# Designing a minibinder for a Vibrio DUF4174 protein

The target is a DUF4174 domain-containing protein from Vibrio: MLRHGLLTLLISASSVVYAYPNHSNQWSHRSLLYFAPDNDQQVQQFLLETQMHQCDLDERDIVVLVITASGESMPNWVKEQYDISQLYKNYQVAQTDYASILIGRDGYEKLRFTHSVDWQLLNQTIDGMPMRQREMQQASNPCSA

The starting minibinder is: MSEEEFIEFLREQLKKEHPGVDADSEKFREVVEELIEKYGLEEFVRHVRGPRGEEFLKILLEQIALRMAA

Every structure and binding outcome here is predicted by computation, and none has been measured.

## Facing the target's Leu48

What L60R does to predicted binding, relative to the starting design, is reduce it sharply. Leu60, on the binder's fourth helix, rests against the target's Leu48, but with arginine there, no reliable complex emerges. A charge is likely a poor partner for that greasy side chain.

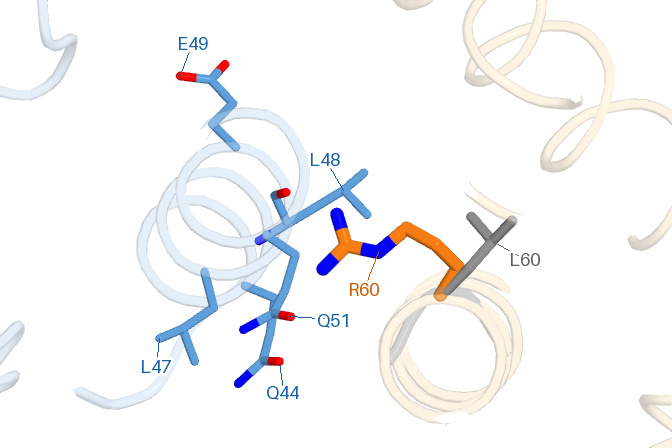
L60R overlaid on the earlier pose near the target's Leu48, with the old side chain gray, the new one orange and target residues blue. In every panel, a dashed line is a polar contact in that particular model; the text follows the consensus of the predictions, so the two can differ.

Predicted binding after Y39R is far worse than that of the starting design. Tyr39, on the binder's second helix, covers the target's Leu48, Glu49 and Met52 and hydrogen-bonds to Glu49. Arginine could in principle pair with that glutamate, yet the binder finds no convincing position.

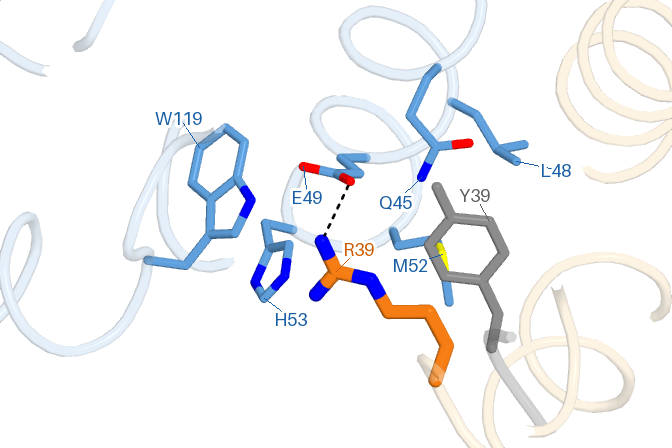
Y39R beside the target's Leu48, Glu49 and Met52.

Y39N+E54R probably improves binding greatly, going by the prediction, and becomes the current lead. Asn39 keeps contact with the target's Met52 and hydrogen-bonds to its Gln45, a natural pairing of amides. The binder's Arg52 trades a salt bridge to the target's Asp58 for a hydrogen bond to Gln51. Position 54, on helix 4, makes no lasting target contact before or after.

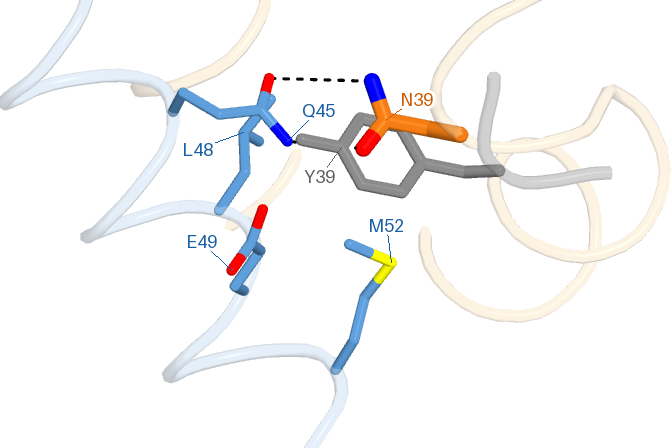
Y39N among the target's Gln45, Leu48, Glu49 and Met52.

## The binder's loop and second helix

R52L greatly weakens predicted binding to the target. From a binder loop, Arg52 reaches the target's Gln51 and Gln54. Leucine cannot hydrogen-bond to these polar neighbors, which may be why the modelled complex becomes unreliable.

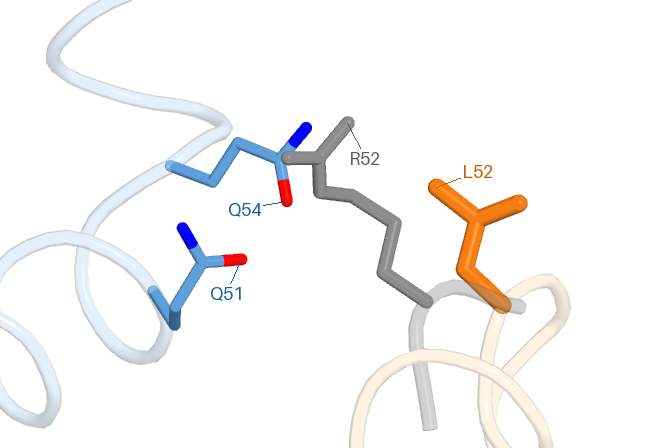
R52L next to the target's Gln51 and Gln54.

With R52Y+L60V in place, the binder is predicted to fall far short of the current lead, and its placement is uncertain. One swap removes the loop arginine, and the other shortens the side chain meeting the target's Leu48. Either could be responsible.

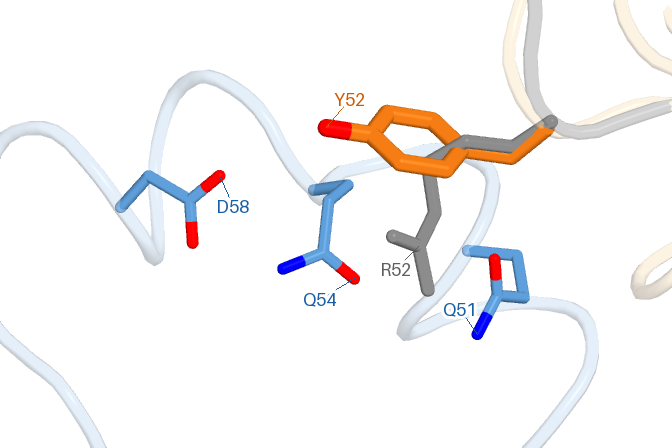
R52Y overlaid on the earlier pose near the target's Gln51, Gln54 and Asp58.

The effect of N39Y on computed binding is a large drop. The restored tyrosine regains the target's Leu48 and Glu49, but the hydrogen bond to Gln45 goes, as does one from the binder's Gln63 to the target's Gln41 backbone. Since Arg54 is still present, Asn39 appears to have been key to the earlier gain.

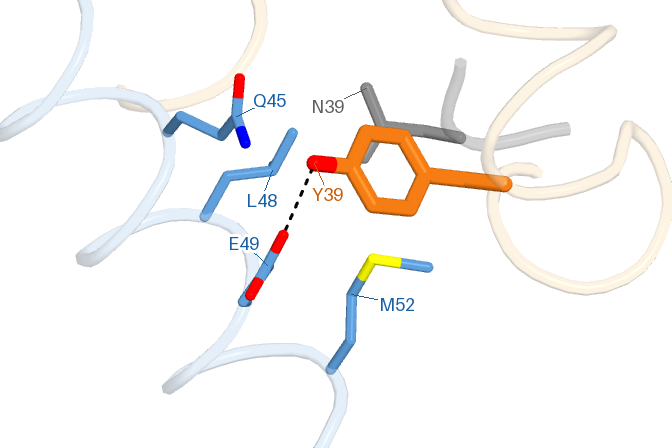
N39Y facing the target's Gln45, Leu48, Glu49 and Met52.

## The end of the fourth helix

Predicted binding after Q63L is better than that of the current lead, so the swap is kept. Gln63 hydrogen-bonded to the target's Gln45 and the backbone of Gln41, whereas Leu63 simply nestles against Gln41, Gln44 and Gln45. Glutamines have nonpolar stems, and covering them may be worth more than hydrogen bonds that compete with water.

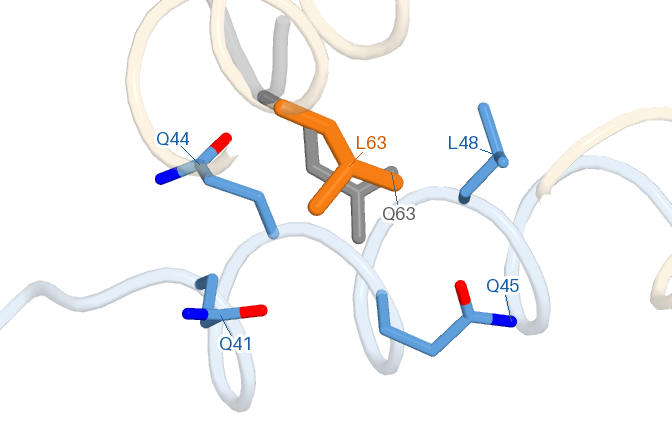
Q63L amid the target's Gln41, Gln44 and Gln45.

L66W is expected to impair binding severely. A turn further along the helix, tryptophan touches the target's Asp40 and Gln41 just as leucine did, while the binder's Lys38 loses the target's Gln45. The ring may be too bulky, but the contacts hardly explain so large a drop.

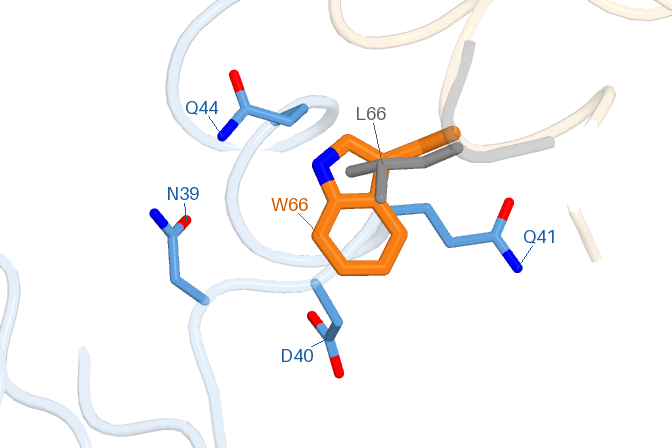
L66W beside the target's Asp40 and Gln41.

## From the loop down the fourth helix

R52F+I59W weakens predicted binding drastically, leaving no dependable pose. In the current lead, Arg52 bonds to the target's Gln54 and Asp58, while Ile59 on helix 4 sits among the target's Gln44, Leu47, Leu48 and Gln51. Lost polar bonds, crowding or both could be at work.

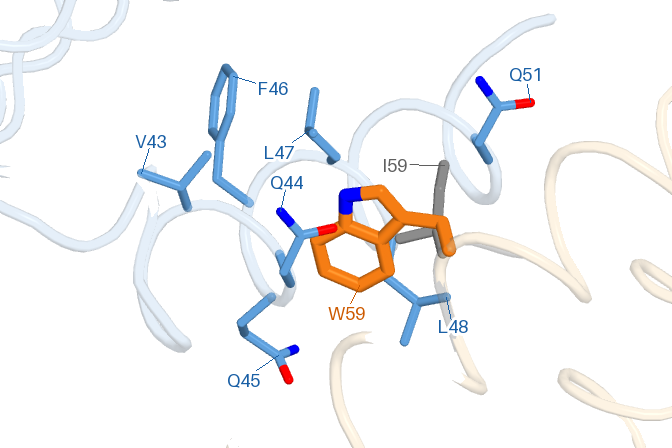
I59W overlaid on the earlier pose near the target's Gln44, Leu47, Leu48 and Gln51.

With R52S+L66R in place, the binder underperforms the current lead in the prediction. Little Ser52 only grazes the target's Gln51 and Gln54, giving up the salt bridge. Arg66 keeps leucine's contacts and adds a hydrogen bond to the backbone of the target's Asn39, but the pair is still a net loss.

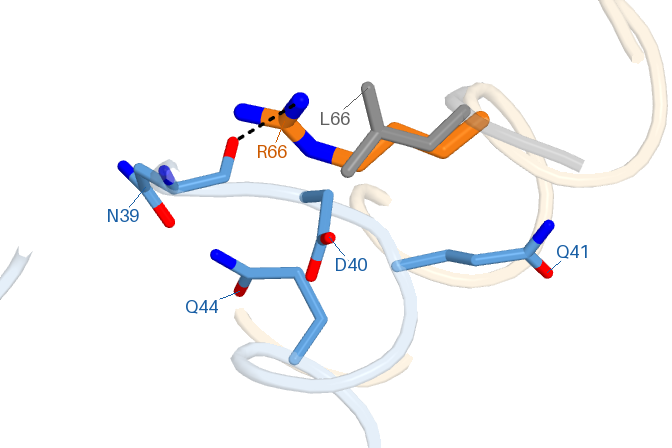
L66R near the target's Asn39, Asp40 and Gln41.

What E55D+L66I does to predicted binding is essentially nothing, and the lead stays. On helix 4, Glu55 only brushed the target's Gln51, and the shorter aspartate makes no lasting contact. Ile66 keeps the target's Gln41 but lets go of Asp40, suggesting that contact is dispensable.

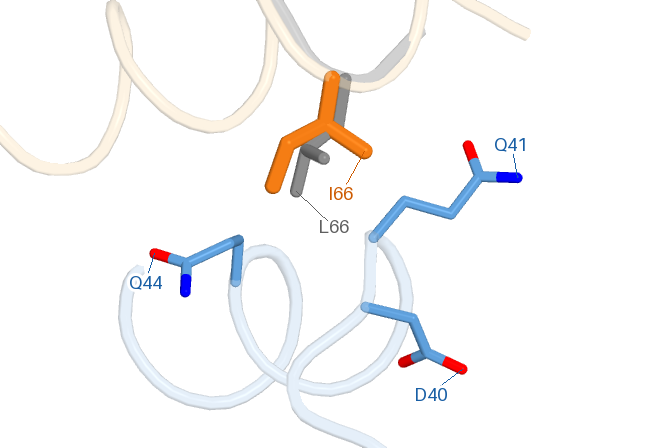
L66I by the target's Asp40, Gln41 and Gln44.

Computed binding after L63R is far worse than that of the current lead, with no trustworthy complex. Leu63 fits against the target's Gln41, Gln44 and Gln45. Despite those polar surroundings, the site seems to have little room for a long, charged side chain.

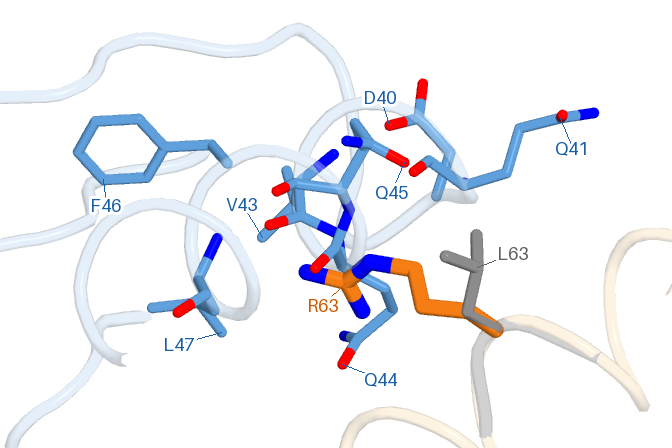
L63R overlaid on the earlier pose among the target's Gln41, Gln44 and Gln45.

## Around the target's Met52

N39Y+H47F is predicted to improve binding and becomes the current lead. Tyr39 now hydrogen-bonds to both Gln45 and Glu49 of the target while covering Leu48 and Met52. On the binder's third helix, Phe47 meets the target's Met52 as histidine did, with a greasier ring that should suit methionine.

N39Y alone was costly earlier, so context seems to matter. Phe47, the Leu63 adopted since, or both could make the difference.

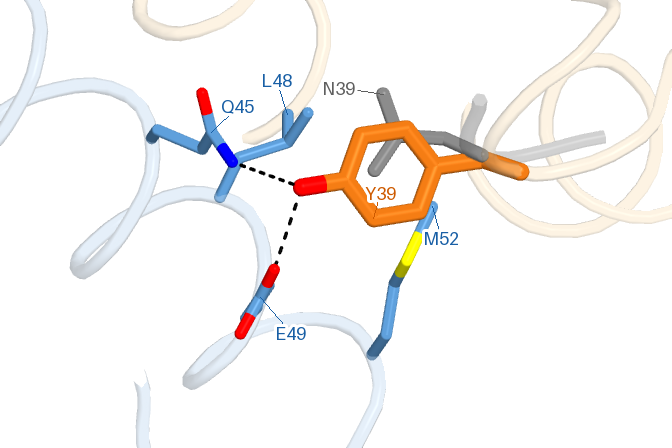
N39Y with the target's Gln45, Leu48, Glu49 and Met52.

F44L+L66K leaves predicted binding about unchanged and is not kept. On helix 3, Phe44 leaned on the target's Met52, which leucine scarcely reaches. Lys66 retains the target's Asp40, Gln41 and Gln44 and hydrogen-bonds to its Asn39 backbone. Either both swaps are mild, or they offset each other.

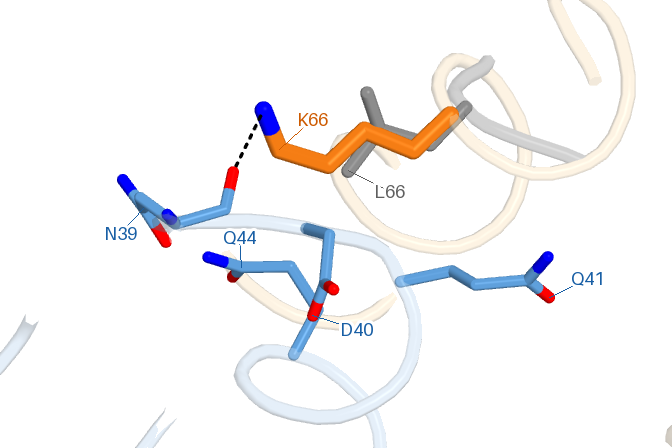
L66K alongside the target's Asn39, Asp40, Gln41 and Gln44.

## The third and fourth helices

With I59W+L60A in place, the binder is predicted to trail the current lead badly. Trp59 picks up the target's Gln44 but loses its Leu48, which Ala60 hardly reaches. The binder's Tyr39 also slips off that leucine. Uncovering this hydrophobic spot is a plausible cause, though neither swap is isolated.

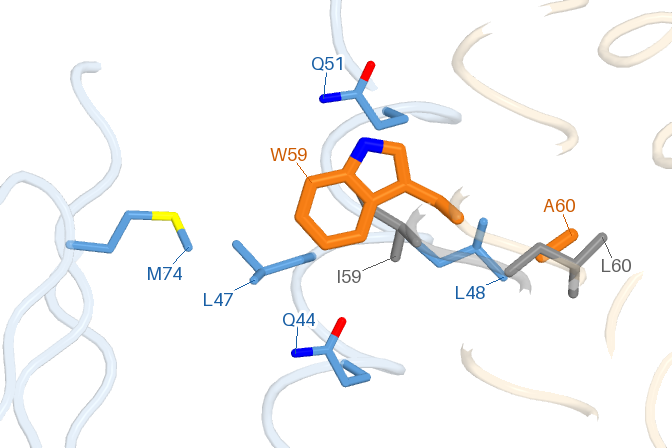
I59W+L60A around the target's Gln44, Leu47, Leu48 and Gln51.

The modelled effect of F47W+L66E is to reduce binding. Trp47 still meets the target's Met52, gaining no new partner. Glu66 keeps the target's Gln41 but loses Gln44 and Asp40, whose negative charge may repel it. The larger ring could also contribute.

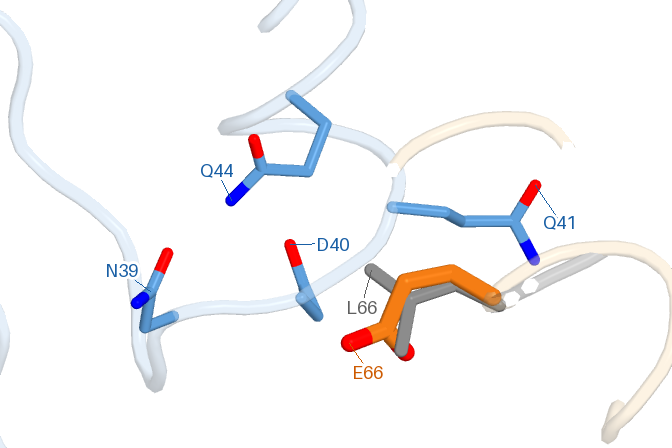
L66E near the target's Asp40, Gln41 and Gln44.

Predicted binding after E55I+F56V is on par with that of the current lead, which stays. Ile55 touches the target's Gln51 without glutamate's hydrogen bond, and neighboring Val56 keeps Gln51 but gives up Leu48 and Met52. The binder's Leu60 also leaves the target's Leu48. Its Phe44 picks that residue up and its Ile59 gains the target's Gln44, perhaps compensating.

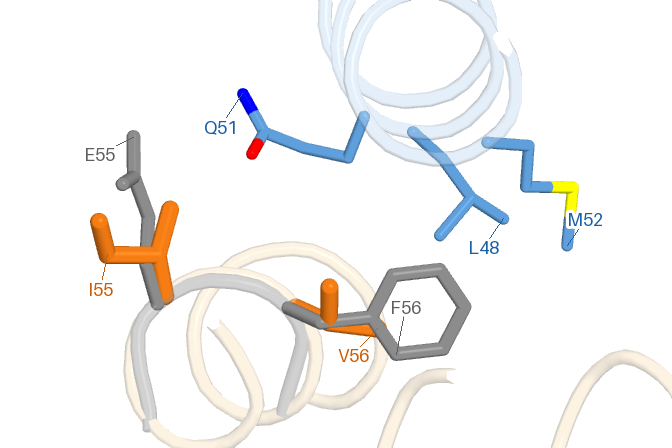
E55I+F56V opposite the target's Leu48, Gln51 and Met52.

## The whole interface

The best design overall is the N39Y+H47F variant: MSEEEFIEFLREQLKKEHPGVDADSEKFREVVEELIEKYGLEEFVRFVRGPRGREFLKILLELIALRMAA

It differs from the start by H47F+E54R+Q63L, with position 39 back at tyrosine. It is predicted to bind far better than the starting design, through a confidently modelled interface.

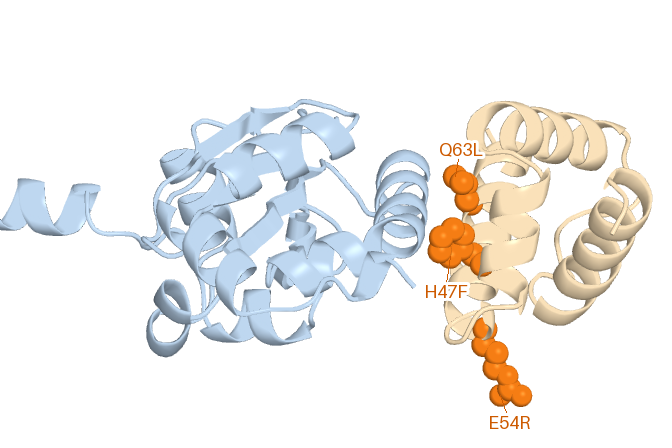
The final complex, with the target pale blue, the binder pale orange and side chains that differ from the start as orange spheres.

## What this target wants

The predictions favor hydrophobic cover for the target's helical Leu47, Leu48 and Met52. The binder supplies it with Ile59 and Leu60, backed by phenylalanines at 44, 47 and 56, of which 44 and 56 look negotiable. Against the target's Gln41, Gln44 and Gln45, leucine is favored at binder position 63.

Polar bonds frame this patch. Binder position 39 does best with a neutral side chain that hydrogen-bonds to the target's Gln45: asparagine in one setting, tyrosine alongside Phe47 and Leu63. The binder's Arg67 also bonds to the target's Gln41 and Gln45. Arg52 is worth keeping, since every variant replacing it fared worse, although it has no steady contact in the final model. Binder positions 55 and 66 appear more forgiving.

The predictions argue against arginine at binder positions 39, 60 and 63, greasy residues at 52, and tryptophan at 66. Tryptophan at 47 or 59, smaller residues at 60 and glutamate at 66 also look risky, though each was tried only together with another swap.